# Reading a nanobody interface, side chain by side chain

The starting design is a 122-residue nanobody set against a C-type lysozyme inhibitor domain-containing protein from Methylopila. All structures and outcomes here are computed, not measured.

Target sequence: MRRFAKGLVALAAVAGSGCAADVRPSLSPSAELADPVRYACNDGSFLSVRFQGDAADVTMVDGEKARLSRLRATSGVRYAADGYDLWSQGDTATWTAKGSPATACLAT

Starting nanobody: QVQLVESGGGSVQPGGSLRLSCVVSGYISSDAFIGWFRQVPGKGLEWVSGINRDDGKTYYADSVKGRFTISQDNAKNTVYLQMNSLKPEDTAMYYCAALYLDYDTKIASAYWGKGTQVTVSS

A model of the two together, with the target as the first chain:
């Protein structure tokens, strides 16, 4: 069941925030793609995530960037690389950064 | 089951103040995060403020820093948002949400209230 007028409706559309993380081809290196999803996390950090199907581009609050590759997941969509792990479940996600405990995040 | 109920919305003139309440019923873990979010019809959800129930740390979006204050009263299971110096662009439906991480599955879950309307107009 999608929630709507509440944040959940916006977040259901946000499984891509403009839906697909697909690249659209006006200019190949130009990423006019799905709008990024901003997450607010329990540890007070923020993420900006651009979903692109088999990849997710994560920008962290300190400006660090990571490109994560899609993993097989039992539910939702999951991405990982280089000690980072993003496991999205509709309007929520679990974020793990190198050597840090997992934290819960909510799409805004 | 967890329920969140917002109250305290209403209409005010620019420069006015309102205090929102979010009453939490049912059990959520002591390390749950409670946040305020807002939405203008036809627009996306915007995060406003949050508080970690465990350590009391507070967080604010840039658009509300210095004007809004989040606080909690754990004896009443209530989180408050004091909104001062309100502007027309603060007009929105305001929701509180609780965000919980299951330690075993590593799955994050959210619980939402039904919202309370805030209208700032001259």
């Amino acid at each position: 069941m999608r929630r709507f007028a509440k944040g959940l409706v916006a977040l259901a559309a946000v499984a891509g925030s403009g839906c697909a993380a697909d690249v659209r081809p006006s200019l190949s290196p130009s990423a006019e793609l799905a709008d990024p999803v901003r997450y607010a996390c329990n540890d007070g950090s923020f993420l900006s995530v651009r979903f692109q199907g088999d990849a997710a581009d994560v920008t962290m609050v300190d400006g660090e960037k990571a490109r994560l590759s899609r993993l097989r997941a039992t539910s939702g969509v999951r991405y990982a690389a280089d000690g980072y792990d993003l496991w999205s479940q509709g309007d929520t996600a679990t974020w793990t950064a190198k050597g840090s405990p997992a934290t819960a995040c909510l799409a805004t | 089951q967890v329920q969140l109920v917002e109250s305290g919305g209403g209409s005010v003139q620019p420069g006015g103040s309102l205090r929102l309440s979010c009453v939490v019923s049912g059990y959520i873990s002591s390390d749950a995060f409670i946040g305020w979010f807002r939405q203008v019809p036809g627009k996306g959800l915007e995060w406003v403020s949050g508080i970690n129930r465990d350590d009391g740390k507070t967080y604010y979006a840039d658009s509300v820093k210095g004007r809004f204050t989040i606080s909690q009263d754990n004896a009443k299971n209530t989180v408050y948002l004091q909104m001062n110096s309100l502007k027309p662009e603060d007009t929105a439906m305001y929701y509180c949400a609780a965000l919980y991480l299951d330690y075993d599955t590593k799955i994050a879950s959210a619980y939402w209230g039904k919202g309370t309307q805030v209208t700032v107009s001259s």

Numbering runs sequentially along each chain, without an antibody scheme. The nanobody's CDR3 loop lies across the target's strands, making contact through Leu99, Leu101, Lys106, Ile107 and Ala108. Phe33 in CDR1 and Tyr59 in CDR2 meet the target's Asn42–Gly44 stretch, while framework residues Phe37, Trp47 and Trp112 extend the interface.

Each trial makes replacements in the nanobody and is compared with the reference, the best design so far.

## K106S

Problem: Is the K106S variant predicted to bind the target more strongly?

Solution: No, it appears comparable. Ser106 keeps the backbone hydrogen bond that Lys106 makes to target Thr94 and adds contact with target Trp87, though the pose shifts. A backbone bond needs no particular side chain, which may explain the tolerance. The reference keeps lysine.

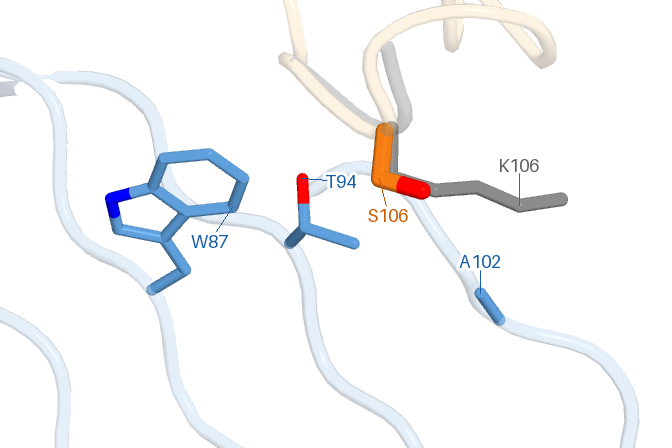
K106S near target Trp87, Thr94 and Ala102, with the old side chain gray, the new one orange and target residues blue. Dashes in these pictures mark polar contacts in a single prediction; the text counts only contacts that most of the models share.

## A97D and Y100W

Problem: Do A97D and Y100W hurt the nanobody's binding?

Solution: No, they are predicted to help. In CDR3, Asp97 rests against target Leu106, which Ala97 only grazes. Trp100 brushes target Asn42 as well as the Ala104 that Tyr100 skims. Nearby, the nanobody's Leu101 gains target Ala104, Leu99 loses target Leu106, and Ala108 trades its backbone bond to target Thr94 for packing against Thr92. The loop may settle better, but neither replacement can be credited alone. Both enter the reference.

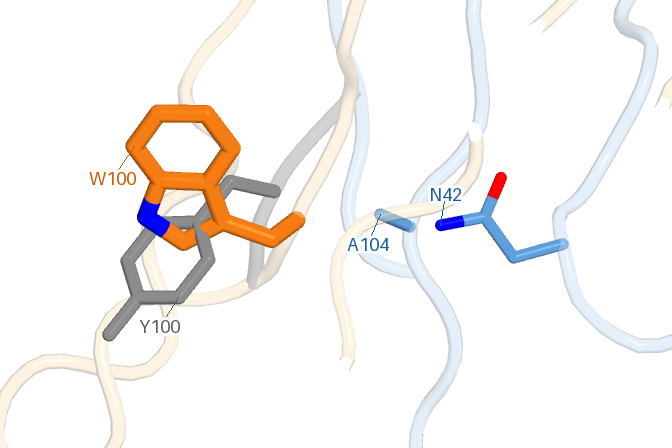
Y100W beside target Asn42 and Ala104.

## L101T

Problem: Predict the direction in which L101T shifts affinity for the target.

Solution: Downward; predicted affinity drops sharply. Leu101 covers target Thr94, Ala102, Thr103 and Ala104, whereas the variant cannot be placed reliably. Threonine is probably too short and polar to cover these small residues. Leucine stays.

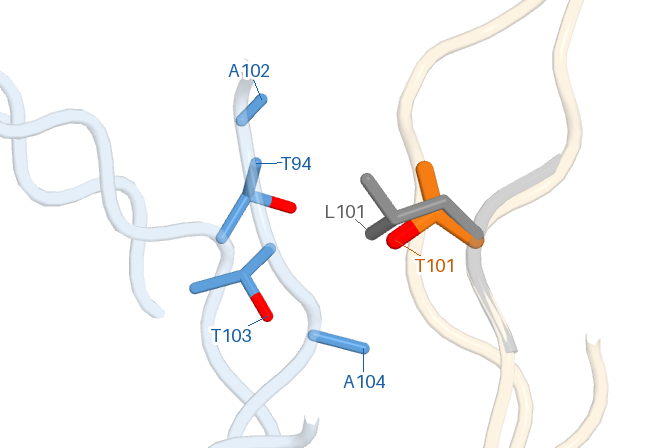
L101T overlaid on the reference pose, with target Thr94 and Ala102–Ala104.

## I107E

Problem: Is the I107E variant predicted to bind the target more strongly?

Solution: No, it appears to bind far more weakly. Ile107 lies against target Trp87 and Gln89; with glutamate, the binding position becomes uncertain. An aromatic ring likely suits a hydrocarbon neighbor better than a carboxylate. The reference stands.

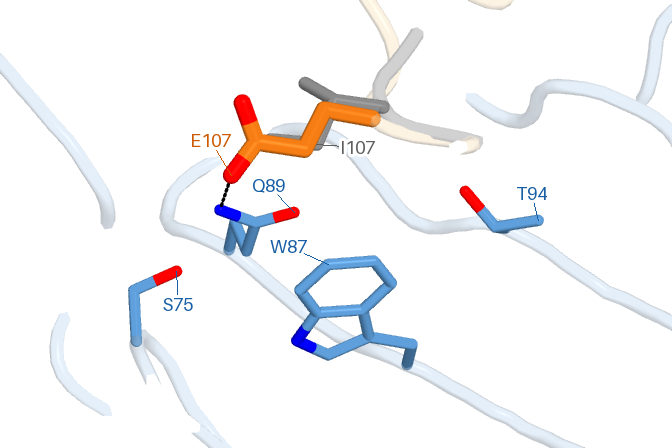
I107E among target Ser75, Trp87, Gln89 and Thr94.

## W100E and K106T

Problem: Do W100E and K106T hurt binding?

Solution: Yes, predicted binding suffers badly. Trp100 only skims target Asn42 and Ala104, and Lys106 bonds to target Thr94 through the backbone, yet the variant has no dependable pose. Serine's tolerance at 106 casts suspicion on Glu100, but threonine's branching could also matter. Neither is kept.

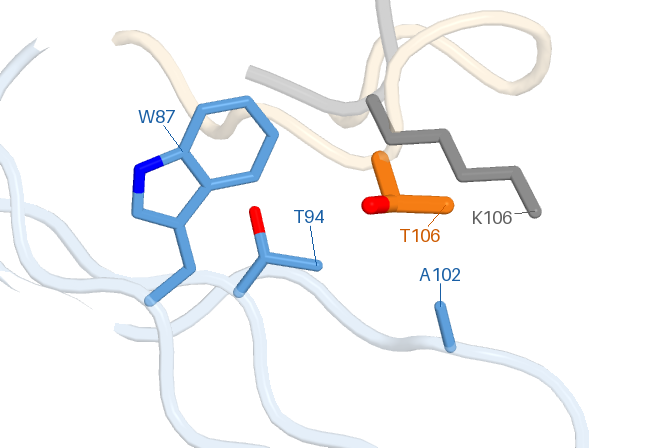
K106T overlaid on the reference pose, near target Trp87, Thr94 and Ala102.

## A108K

Problem: Predict the direction in which A108K shifts affinity.

Solution: Downward, and steeply, in the prediction. Ala108 nestles against target Thr92 and Ala104, with a backbone bond to Thr92. The lysine variant finds no convincing fit, plausibly because so close an approach leaves no room for a long, charged side chain. Alanine remains.

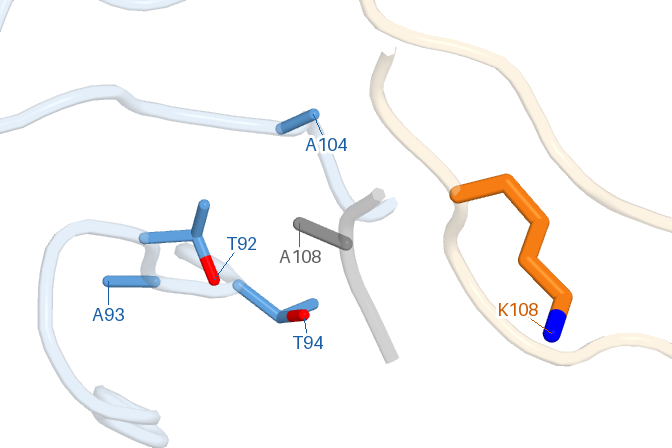
A108K overlaid on the reference pose, with target Thr92–Thr94 and Ala104.

## L99S

Problem: Is the L99S variant predicted to bind more strongly?

Solution: No, it appears much weaker. Leu99 contacts target Asn42, Ala104 and Cys105 and makes a backbone bond to Asn42. Serine could in principle keep that bond, but the variant's placement is unreliable, suggesting that leucine's nonpolar bulk matters. The reference is unchanged.

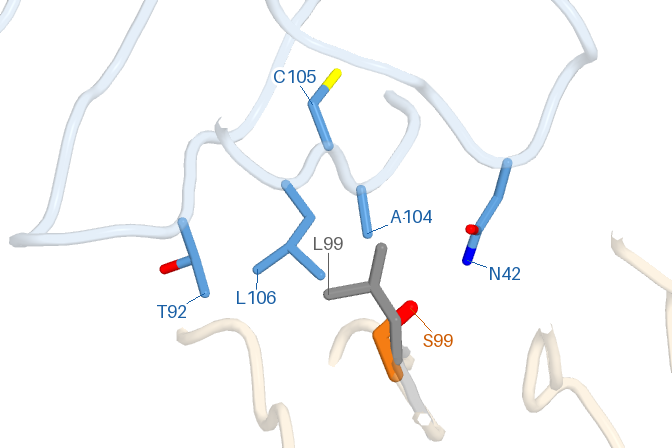
L99S overlaid on the reference pose, with target Asn42 and Ala104–Leu106.

## D97N and L99K

Problem: Do D97N and L99K hurt binding?

Solution: Yes, the predicted loss is large. No trustworthy pose replaces the contacts of Asp97 with target Leu106 and of Leu99 with target Asn42, Ala104 and Cys105. Burying lysine's charge could be costly, though its effect cannot be separated from asparagine's. Both are dropped.

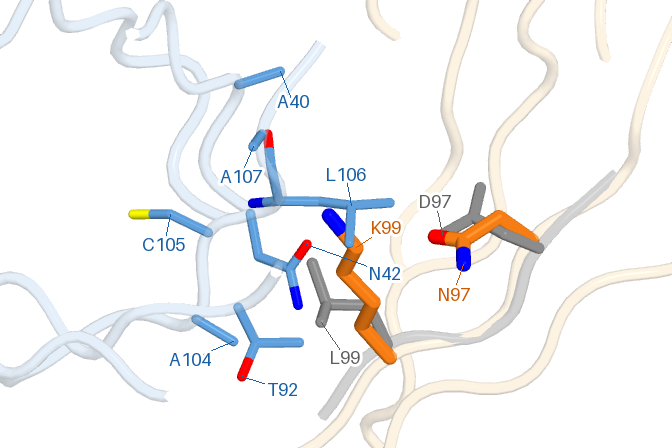
L99K and D97N overlaid on the reference pose, near target Asn42 and Ala104–Ala107.

## Y59H and L99V

Problem: Predict the direction in which Y59H and L99V shift affinity.

Solution: Downward; expected affinity falls a long way. Tyr59 leans on target Gly44 and Leu99 reaches target Asn42, Ala104 and Cys105, but the variant's contacts cannot be established. Both side chains shrink, so either could cost packing. Neither carries forward.

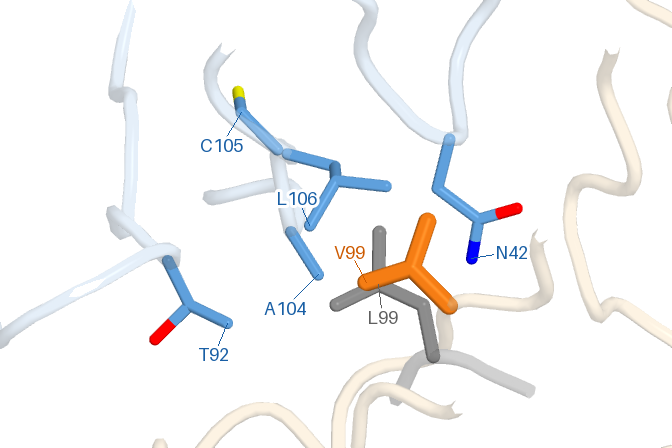
L99V among target Asn42, Thr92 and Ala104–Leu106.

## F33Y and L101N

Problem: Is the variant with F33Y and L101N predicted to bind more strongly?

Solution: No, it appears far weaker, with no clear docking position. Tyrosine adds a hydroxyl to the ring that meets target Asn42, while asparagine brings a polar amide to the target's Thr94 and Ala102–Ala104 patch. The latter echoes L101T, but either could be responsible. The reference stands.

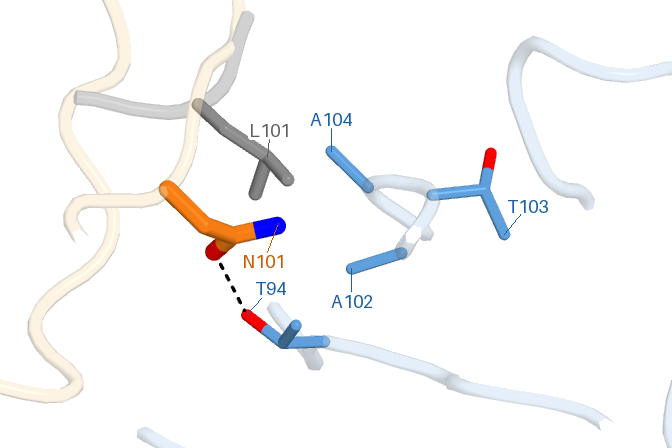
L101N beside target Thr94 and Ala102–Ala104.

## L101Y

Problem: Does L101Y hurt binding?

Solution: Yes, it is predicted to hurt greatly. Leucine's fit against target Thr94 and Ala102–Ala104 gives way to an uncertain pose. Since both smaller threonine and larger tyrosine fare poorly, the patch seems to favor a medium-sized aliphatic group. Leu101 stays.

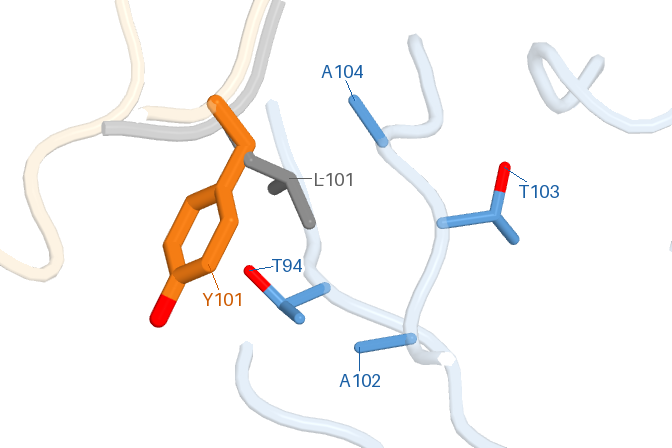
L101Y overlaid on the reference pose, with target Thr94 and Ala102–Ala104.

## T105L

Problem: Predict the direction in which T105L shifts affinity.

Solution: Downward, by a wide predicted margin. Thr105 in CDR3 hardly reaches target Trp87, yet the leucine variant cannot be positioned with confidence. The contacts do not explain this; loop shape may be involved. Threonine is retained.

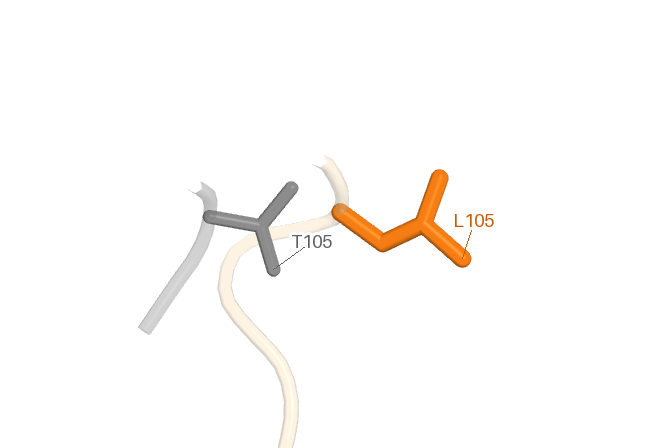
T105L, with no target residue close enough to be drawn.

## F33M

Problem: Is the F33M variant predicted to bind more strongly?

Solution: Yes, it appears to bind more strongly. Met33 meets target Asn42 just as Phe33 does, while the nanobody's Tyr59 picks up target Asp43 and Leu99 regains target Leu106. A flexible side chain may let its neighbors sit closer than a rigid ring allows. Met33 joins the reference.

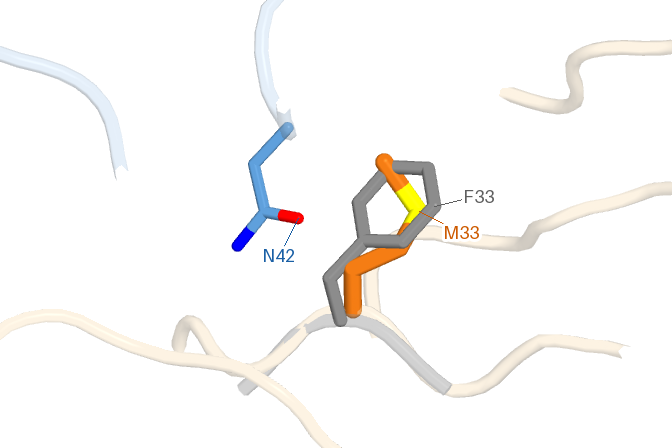
F33M beside target Asn42.

## Y59D and T105N

Problem: Do Y59D and T105N hurt binding?

Solution: Yes, modelled binding is much poorer, and the pose is unresolved. Tyr59 lies against target Asp43 and Gly44, so aspartate there might be repelled by Asp43. However, Thr105 has already proved sensitive despite only grazing target Trp87, leaving the cause open. Both are discarded.

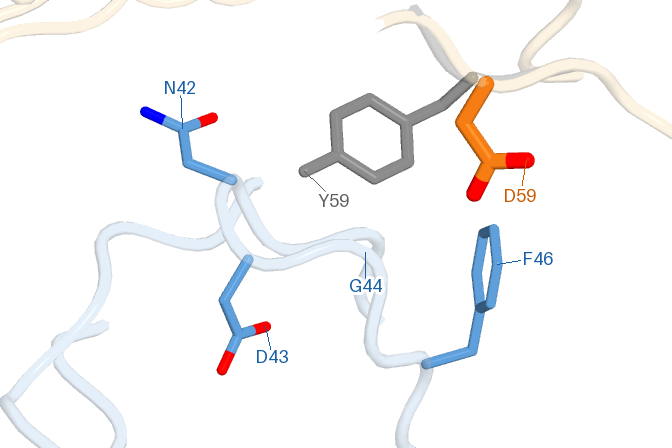
Y59D overlaid on the reference pose, with target Asn42–Gly44 and Phe46.

## Y59R

Problem: Predict the direction in which Y59R shifts affinity.

Solution: Upward; predicted affinity rises. Arg59 keeps tyrosine's contacts with target Asp43 and Gly44 and adds a hydrogen bond to the Asp43 backbone. A long, positive hydrogen-bond donor plausibly suits this acidic loop. In the framework, Phe37 gains target Ala40, and Leu45 and Trp112 gain target Phe4. Arg59 enters the reference.

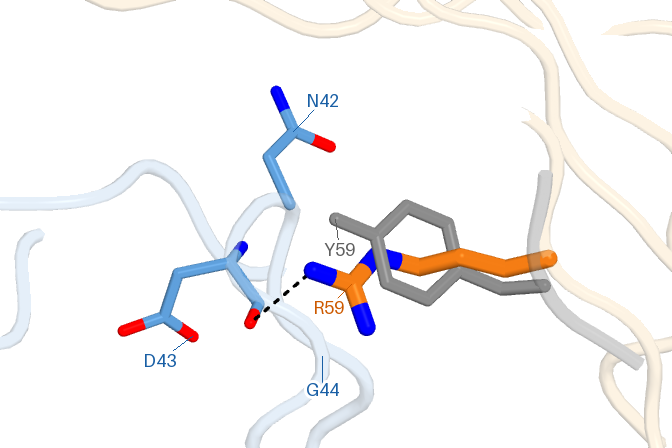
Y59R beside target Asn42, Asp43 and Gly44.

## I107E with Met33 and Arg59 in place

Problem: Is I107E predicted to strengthen binding in the current reference?

Solution: No, it again appears far weaker. This time contacts can be read: Glu107 still touches target Trp87 and hydrogen-bonds to Gln89, where isoleucine simply packs. That bond seemingly cannot repay the cost of taking a charge out of water. Ile107 stays.

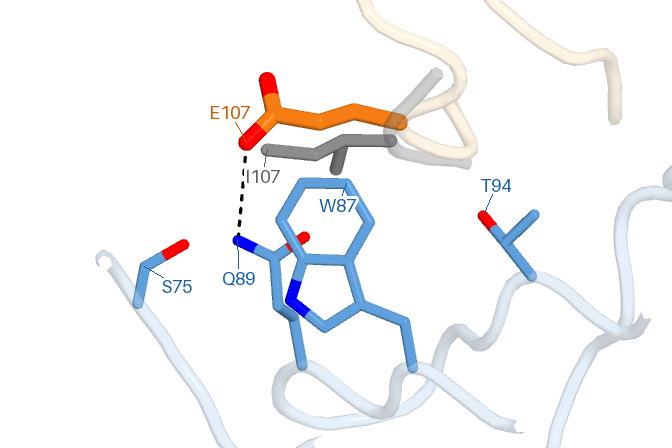
I107E with target Ser75, Trp87, Gln89 and Thr94.

## M33Y and I107E

Problem: Do M33Y and I107E hurt binding?

Solution: Yes, severely, according to the prediction. Met33 meets target Asn42 and Ile107 meets target Trp87 and Gln89, but the variant lacks a credible pose. I107E alone causes a large drop, so little can be inferred about Tyr33. Neither is adopted.

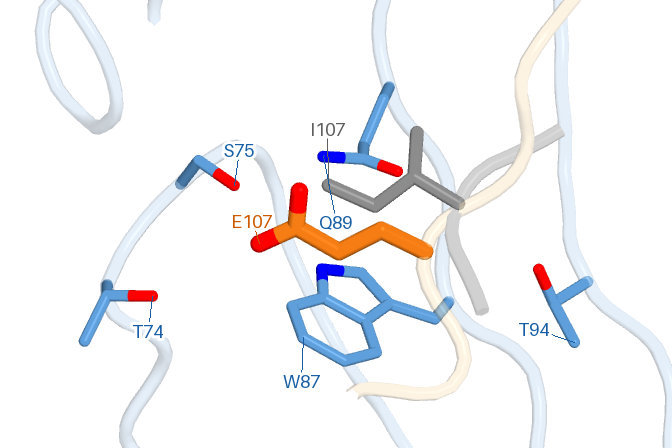
I107E near target Thr74, Ser75, Trp87, Gln89 and Thr94.

## L99V

Problem: Predict the direction in which L99V shifts affinity.

Solution: Downward; computed affinity drops heavily. Val99 keeps the backbone bond to target Asn42 but loses leucine's packing against Asn42, Ala104 and Cys105. The pose shifts: Asp97 gains target Leu106, while Leu45 and Trp112 lose target Phe4. Nonpolar character apparently is not enough without leucine's reach. The reference holds.

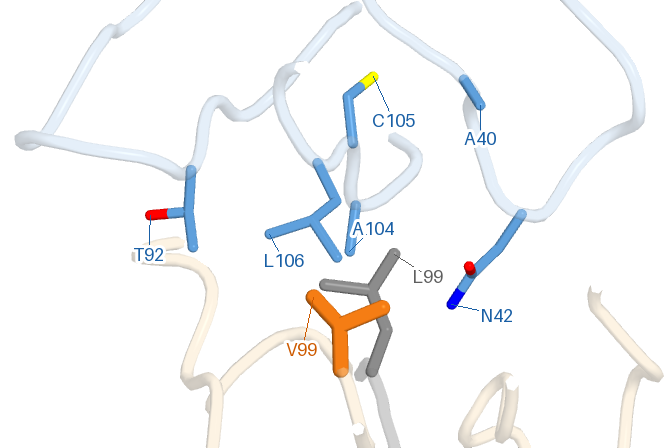
L99V among target Ala40, Asn42, Thr92 and Ala104–Leu106.

## What this target wants

The best design carries F33M, Y59R, A97D and Y100W. It is predicted to bind far better than the start, with a confidently modelled interface.

Final nanobody: QVQLVESGGGSVQPGGSLRLSCVVSGYISSDAMIGWFRQVPGKGLEWVSGINRDDGKTRYADSVKGRFTISQDNAKNTVYLQMNSLKPEDTAMYYCDALWLDYDTKIASAYWGKGTQVTVSS

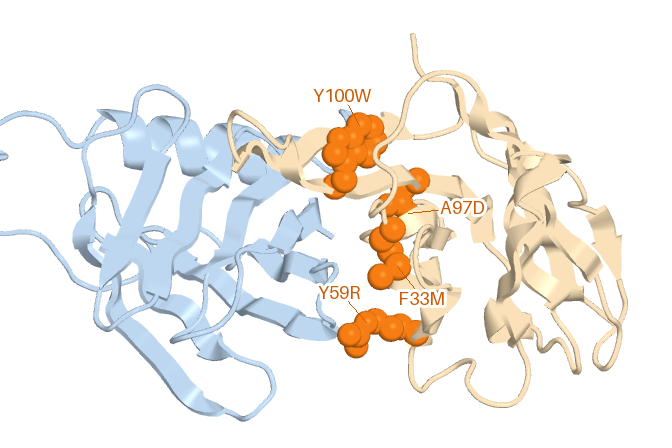
The final complex, with the target pale blue, the nanobody pale orange and side chains that differ from the start as orange spheres.

The predictions favor a closely fitted, nonpolar CDR3 core: leucine at 99 against target Asn42, Ala104 and Cys105, leucine at 101 over target Thr94 and Ala102–Ala104, isoleucine at 107 against target Trp87 and Gln89, and a small alanine at 108 beside target Thr92. Position 106, which bonds through its backbone, accepts lysine or serine.

Along the target's Asn42–Gly44 stretch, they favor flexible methionine at 33 and hydrogen-bonding arginine at 59. Asp97 and Trp100 are supported only as a pair. Framework Phe37, Leu45, Trp47, Tyr95 and Trp112 supply further contacts, though none is varied here.

They argue against shortening Leu99, putting threonine or tyrosine at 101, and introducing charge at 107 or a long side chain at 108. Thr105 is also best left alone, despite how little of the target it touches.